The target is trans-2,3-dihydro-3-hydroxyanthranilate isomerase from Actinomycetota.

Target sequence: MRVDIAWWDLDGTSATIDALRTHLRDGAAGPWAEVPGLRLKFWMADRDRNRWGAVMLWENDRPAELPPNLAAGLIGHPPNHRMSFEIEATVEGRYSHPGLDGLGPALET

Starting antibody Fv, numbered sequentially along each chain: VH: QVQLQESGPGLVKPSQTLSLTCSFSGFSLSTPGELVGWIRQPSGKGLEWLAHIFSDDAKAYNPSLKSRLTISKDTSKNQVSLKITSVTAADTAVYFCARIFIDYRAFDSWGQGTLVTVSS VL: DIQMTQSTSSLSASVGDRVTITCRASQSLSVFLNWYQQKPGKAVKLLIYWASKLESGVPSRFSGSGSGTDYTLTISSLQQEDFATYFCQQGYSYPLTFGQGTKLEIK

A model of the two together, with the target as the first chain:
């Protein structure tokens, strides 16, 4: 199992957290549901530090052929930070319920 | 600063294996999101993407050629290699290696190319 | 696979002309459309990435535009060194694919 983490510092760009949230709401998340071996992907923001990012949890190794990084195109440059780790252990909390799918300000209906 | 150079055999006989090496400088394959890939161009024709390789050794291949392609890297030597098995005259082309940034999905720096001719 | 079509294979123009080269994708690319210049005996050069972003060191007379399936490369005032073959390329999905090229020739 592996985790990939990437984020941007949005300062100095024309991109905003609200615009990136709207882009997710308009369907940018959908192609990721089709990716083999992706156990979970979530997008994250920090308004105080003006940051946007995502985390990807892989069942095994990351496949080579992924959906394009749409946020990079909108922000106008690649993530400022990328990290990858092997997962040493997991525990499932009591919220491993199907109702957790699609939550967050970008995807909530 | 960023430089890539292809080396190859020049002439290969049909049914043999074509081996190519890309030597590069000014960047490293140890940086996530920086990749090296291979593109070819038959004489007077368009460009065809063949393969690229990630710093974590993940590999993407053109599915039309996937059964005949093997890409590999040697990070300590700043080299990427491509092998094409069972070559035919259709594999005669100029072969380029190029850097790709995965987020751009664009080839921002190219080698000069090396001509490979498949002939008896 | 996404097919890239450059409907014009050859285009004649004079120095000082405004030139537009078109590229059509078989499906939407978002912004993942790139433009390249190739001259005989030279390495291929990236001009435009993400549809409209100018690569560092590329003259400002080059510009890109378009969205969805239709994209254009524009040279605002053609120079002698701009006579070359121009390729579009999509980076949206694998396999990465190129247009067949548009050769820009001196009139």

All structures and binding outcomes described here are computed predictions, not measurements.

The first step combines VH F54H in CDR-H2 with VH R105Y in CDR-H3 and gives a much poorer predicted binder than the starting design, which remains the reference (the best design so far, on which each step is built). In the reference, VH F54 lies against target R62 and A64, while VH R105 hydrogen bonds to the backbone of target L66 and P67 and rests on P68. The edited antibody cannot be placed reliably on the target, so its contacts are unknown and neither edit can be singled out.

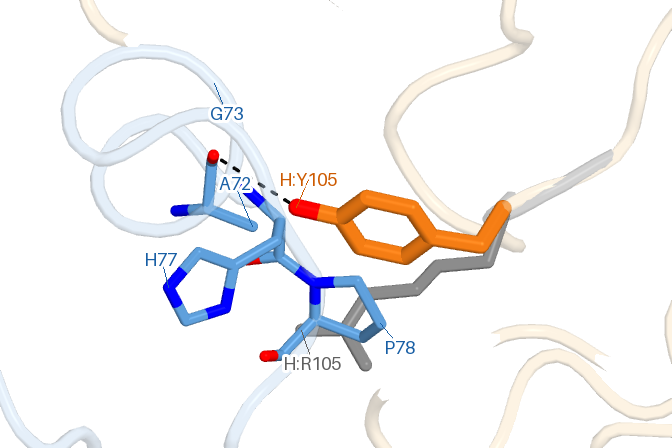
VH R105Y near target A72, G73, H77 and P78, with the reference overlaid on the new pose, the old side chain in gray, the new one in orange and target residues in blue. Only one of the repeated predictions is pictured each time, with dashes for its possible hydrogen bonds; the description keeps to bonds found in a majority of the models.

VH D56Q in CDR-H2, together with VH Y104V in CDR-H3, is expected to reduce affinity, and the pair is dropped. VH D56 forms a salt bridge with target R62, whereas the neutral glutamine lies against target R2. The valine keeps the tyrosine's contact with target P78, and VH D103 gains one with target P79. The lost charge pair is the likelier cause, although the smaller side chain at VH 104 may contribute.

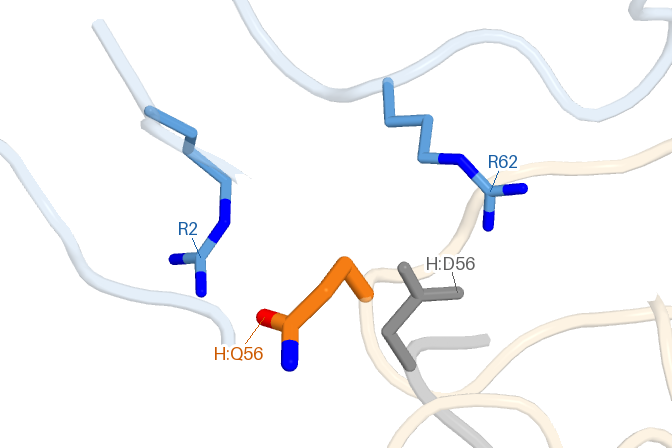
VH D56Q with target R2 and R62.

Pairing VH K59I in CDR-H2 with VH R105F yields a far poorer predicted binder, and the reference stands. VH K59 only grazes target A64, so the more obvious loss is VH R105, whose hydrogen bonds to the target backbone a phenylalanine side chain cannot supply. This reading is tentative, because the variant has no dependable binding pose.

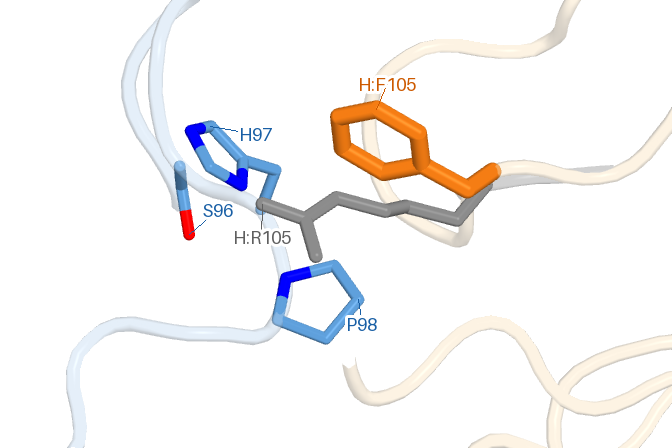
VH R105F near target S96, H97 and P98, with the reference overlaid on the new pose.

VH P32L in CDR-H1 and VH F101D in CDR-H3 are together expected to enhance affinity, and both enter the reference. The proline touches only target R82, while the leucine extends along the target strand over R82, M83 and S84. VH F101 has no persistent contact, and the aspartate just brushes target P78. VL K53 also gains a contact with target G76. Wider coverage of the strand is a plausible benefit, as is added negative charge near an arginine, but the step does not separate the two.

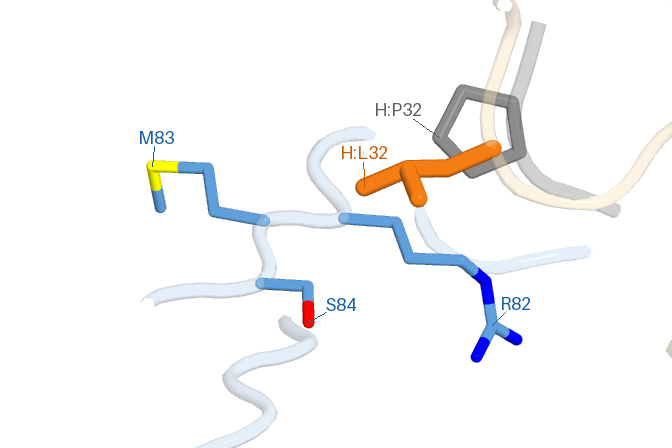
VH P32L with target R82, M83 and S84.

The next step, VH D56G with VH K59L, produces a poorer predicted binder and is not kept. Glycine gives up the salt bridge to target R62 and makes only a glancing contact with target D61. The leucine, like the lysine before it, scarcely reaches target A64. Nearby, VH A58 and VH A60 gain contacts with target P63 and E65, respectively, while VH F54 loses target A64. Both replacements of VH D56 accompany a decline, which suggests that its charge matters, though neither is made alone.

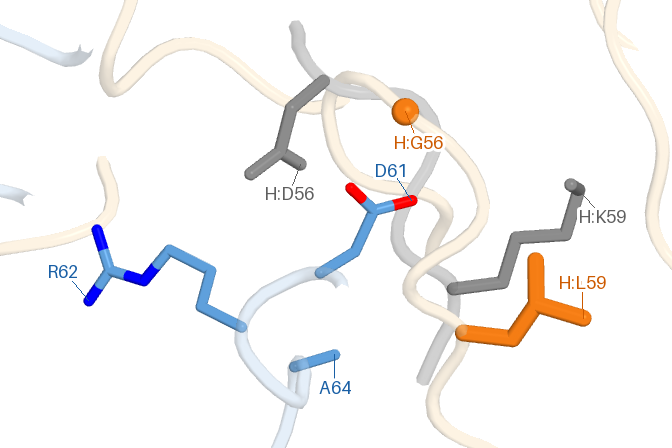
VH D56G and VH K59L with target D61, R62 and A64.

Within CDR-H3, VH D103R plus VH R105A is expected to reduce affinity sharply, leaving the reference unchanged. VH D103 hydrogen bonds to target N69, sits against N69 and P78, and forms a salt bridge with target R82. Arginine here would bring a positive charge toward that target arginine, while alanine at VH 105 cannot replace the hydrogen bonds to the target backbone. No trustworthy pose emerges, so these explanations rest on the old contacts alone.

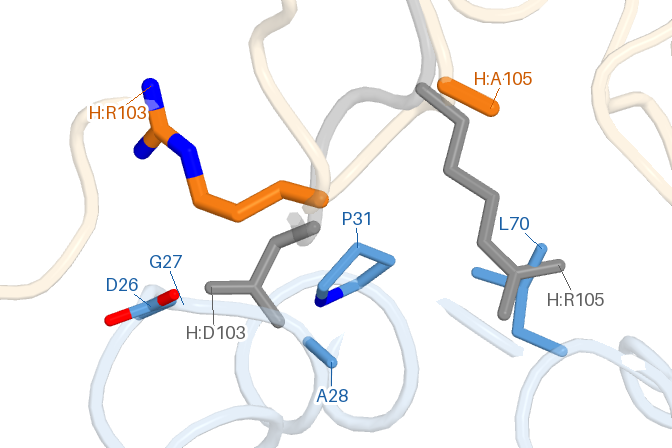
VH D103R and VH R105A near target D26, G27, A28, P31 and L70, with the reference overlaid on the new pose.

In the same loop, VH I102E plus VH Y104L gives a better predicted binder, which becomes the reference. The isoleucine only skims target R82, whereas the glutamate forms a salt bridge with target R62. The leucine retains little of the tyrosine's contact with target P78, and VH D103 also loses that proline. However, VH D101 now lies against target P78 and pairs with target R82, and VH L32 gains a backbone hydrogen bond to the same arginine. The improvement probably reflects the new salt bridges, which give each of the two target arginines another acidic partner, though either edit could drive the rearrangement.

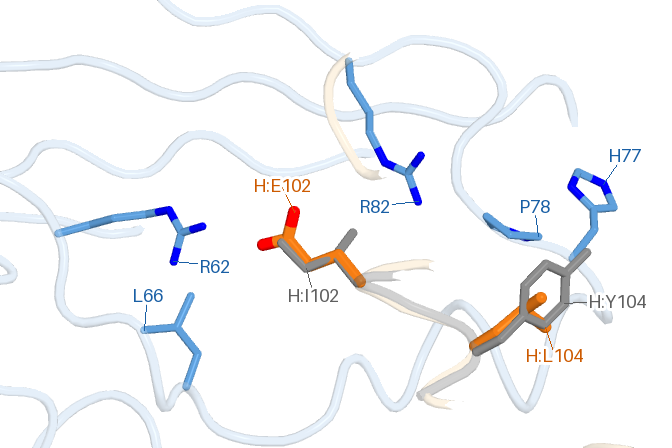
VH I102E and VH Y104L with target R62, L66, H77, P78 and R82.

Combining VH A58E in CDR-H2 with VH D103Y is expected to reduce affinity greatly, and neither edit is retained. The glutamate keeps the alanine's contact with target A64 but brings a negative charge close to target D61. The tyrosine spreads over target N69, P78, P79 and R82, yet lacks the aspartate's hydrogen bond and salt bridge, and VH D101 loses target P78. Broader packing apparently cannot offset the combination of charge repulsion and lost polar interactions.

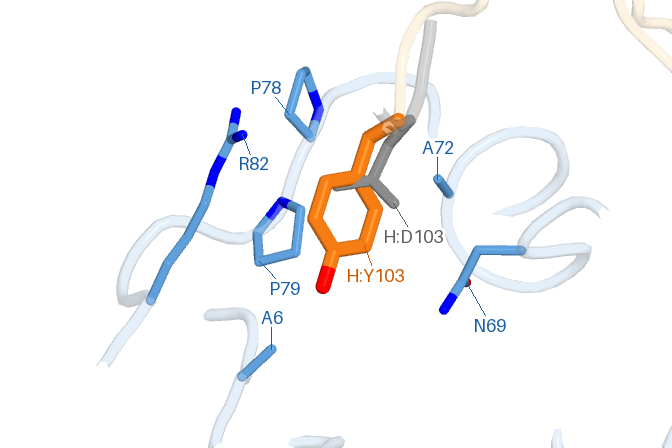
VH D103Y with target N69, P78, P79 and R82.

With VH E102Y and VH D103N, the antibody is a much poorer predicted binder, so the reference holds. These edits remove two acids, one paired with target R62 and the other with target R82. Asparagine is close to aspartate in size and can still hydrogen bond, which points toward charge as the missing property. The new pose is too uncertain to confirm this, and the bulk of the tyrosine could also be responsible.

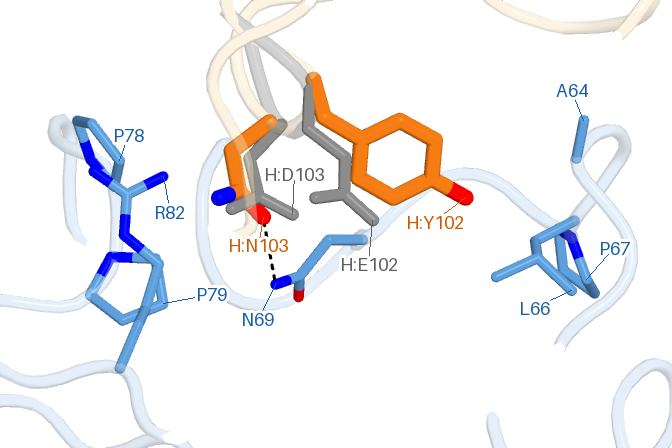
VH E102Y and VH D103N with target A64, L66, P67, N69, P78, P79 and R82.

The CDR-H2 edits VH F54Q and VH A58Y are expected to reduce affinity substantially and are discarded. The glutamine hydrogen bonds to target R62 where the phenylalanine lay against it, and still touches target A64. The tyrosine reaches beyond the alanine's single partner, target A64, to D61 and R62. Elsewhere, VH D103 gains target P78 and VL V31 gains target G73. Against this, the salt bridge from VH D56 to target R62 disappears, as do the VH L32 backbone hydrogen bond and the contact of VH D101 with target P78. A bulky ring at VH 58, or the loss of one at VH 54, may disturb the arrangement around target R62.

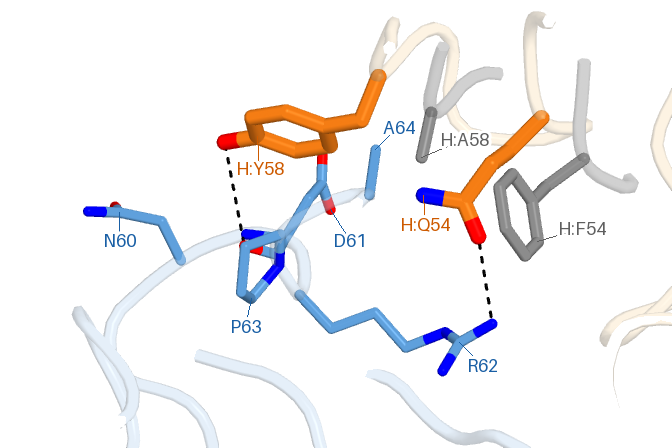
VH F54Q and VH A58Y with target N60, D61, R62, P63 and A64.

The single CDR-H3 edit VH I100S is expected to enhance affinity and is carried into the reference. Neither isoleucine nor serine makes a lasting contact with the target, and the only change at the interface is the loss of the VH L32 backbone hydrogen bond to target R82. The contacts therefore do not explain the gain. A small polar residue might let the loop settle more favorably, but that is conjecture.

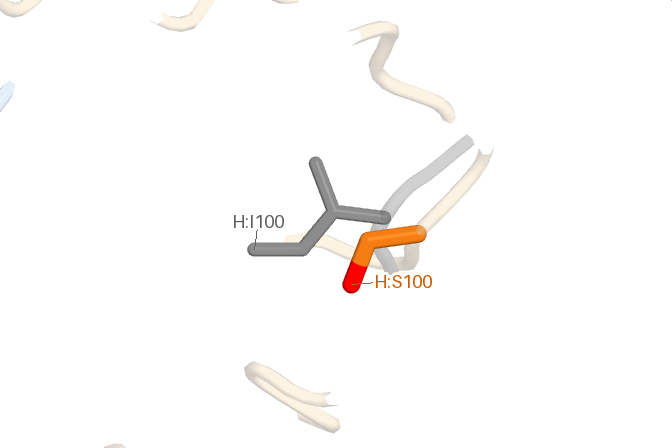
VH I100S, with no target residue near enough to be shown.

VH D101I, made alongside VL G91F in CDR-L3, results in a far poorer predicted binder and is set aside. The aspartate lies against target P78 and pairs with target R82, while the isoleucine makes no stable contact. In VL, the phenylalanine rests on target P68, which the glycine hardly reaches, and VH R105 loses its own contact with that proline. The VH L32 backbone hydrogen bond returns without rescuing the design. The lost salt bridge and crowding around target P68 are both plausible causes.

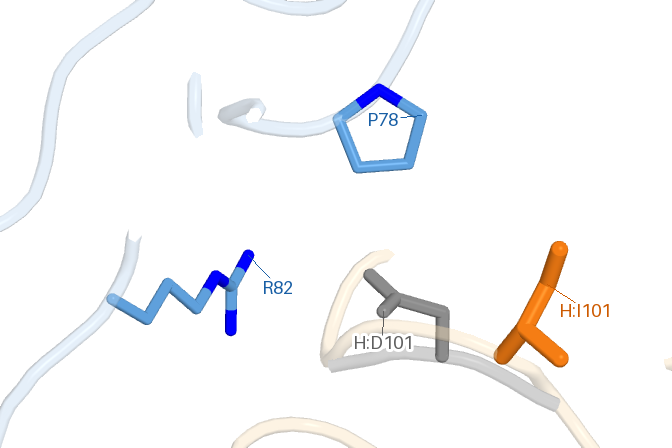
VH D101I with target P78 and R82.

On its own, VH R105D is expected to reduce affinity, so the reference keeps its arginine. The hydrogen bonds to the backbone of target L66 and P67 and the contact with target P68 all vanish, and the aspartate finds no steady partner. This step isolates the value of VH R105, probably because its long side chain donates hydrogen bonds to backbone carbonyls, which a short carboxylate cannot do. The larger declines with tyrosine, phenylalanine and alanine at this position each involve a second edit.

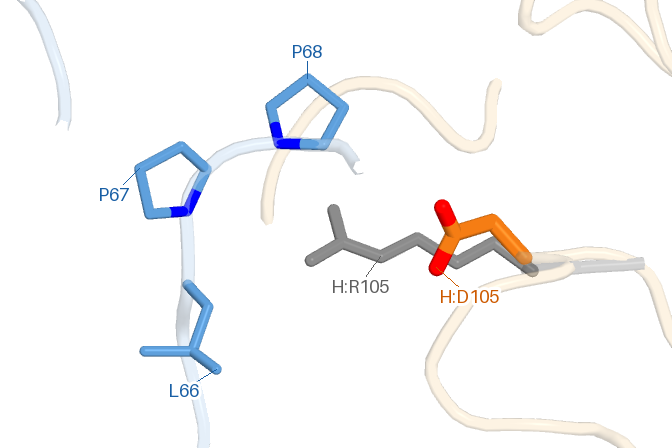
VH R105D with target L66, P67 and P68.

VH D108E in CDR-H3 leaves predicted affinity about the same and is not adopted. Neither acid contacts the target consistently, and the edit preserves the charge while lengthening the side chain by one carbon. VH R105 loses its contact with target P68 at no evident cost, suggesting that its hydrogen bonds matter more than its packing.

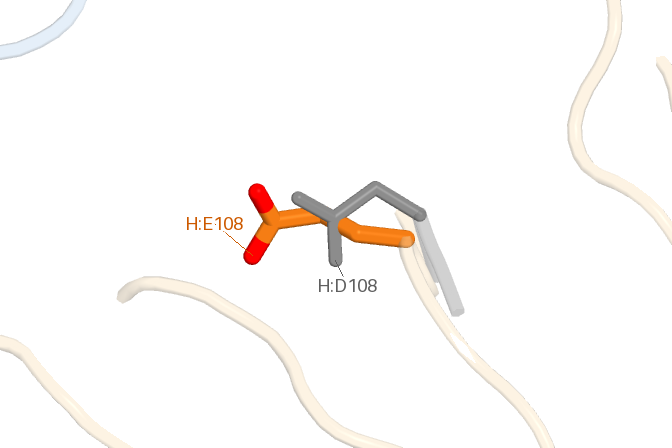
VH D108E, with no target residue near enough to be shown.

VL K53N in CDR-L2 gives a predicted binder comparable to the reference, which is retained. Lysine and asparagine both only graze target G76. VL Y49 gains a hydrogen bond to the backbone of target G76 and VH D56 a salt bridge with target R2, while VH R105 again loses target P68. These shifts appear either to be minor or to cancel.

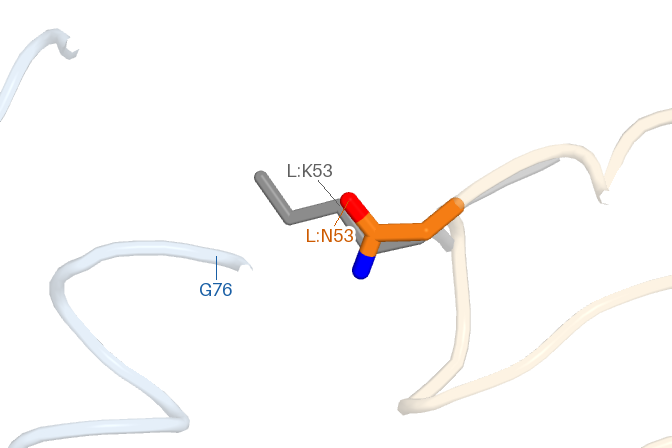
VL K53N with target G76.

Together, VH L32E and VH D101F are expected to reduce affinity, and they are not carried forward. The glutamate still lies along target M83 and S84 and adds a hydrogen bond to the backbone of the latter, but gives up the leucine's contact with target R82. The phenylalanine loses both the aspartate's salt bridge to target R82 and its contact with target P78. VH E102 now touches and pairs with target R82, seemingly without making up the difference. As with VH D101I, the result is consistent with a preference for aspartate at VH 101, although the accompanying edit may share the responsibility.

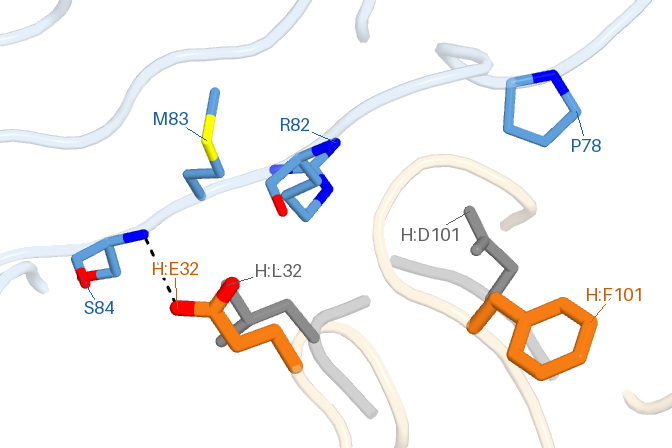
VH L32E and VH D101F with target P78, R82, M83 and S84.

The best design overall carries VH P32L, VH I100S, VH F101D, VH I102E and VH Y104L, with VL unchanged. It is a far better predicted binder than the starting antibody, and its interface is modelled with confidence.

Final design: VH: QVQLQESGPGLVKPSQTLSLTCSFSGFSLSTLGELVGWIRQPSGKGLEWLAHIFSDDAKAYNPSLKSRLTISKDTSKNQVSLKITSVTAADTAVYFCARSDEDLRAFDSWGQGTLVTVSS VL: DIQMTQSTSSLSASVGDRVTITCRASQSLSVFLNWYQQKPGKAVKLLIYWASKLESGVPSRFSGSGSGTDYTLTISSLQQEDFATYFCQQGYSYPLTFGQGTKLEIK

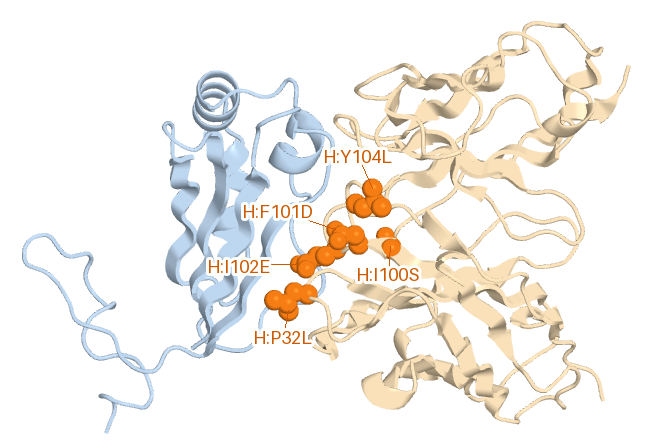
The whole final complex, with the target in pale blue, the antibody in pale orange and the side chains that differ from the start as orange spheres.

For this target, the predictions favor acidic side chains around its arginines R62 and R82. VH D56 and VH E102 pair with target R62, while VH D101 and VH D103 pair with target R82, and VH D103 also hydrogen bonds to target N69. The preference for acid is local: VH 105 is best left as arginine, which hydrogen bonds to the backbone of target L66 and P67.

Around these polar contacts, the favored design places leucine at VH 32 along the target strand from R82 to S84, phenylalanine at VH 54 against target R62 and A64, and a small alanine at VH 58. Serine is preferred to isoleucine at VH 100 despite making no steady contact, and VH 104 need not be aromatic. VL supplies aromatic packing that these steps leave untested: VL F32 on target P68, L70 and G73, VL W50 on target A72, G73 and G76 to P78, VL Y92 on target P68, and VL Y94 on target E65.

The predictions argue against replacing VH R105 and, on the evidence of paired edits, against removing the interface acids, replacing VH F54, placing an acidic or bulky residue at VH 58 beside target D61, or adding bulk at VL 91. Extra packing does not give a better predicted binder in any step where it comes at the cost of one of the salt bridges to target R62 or R82.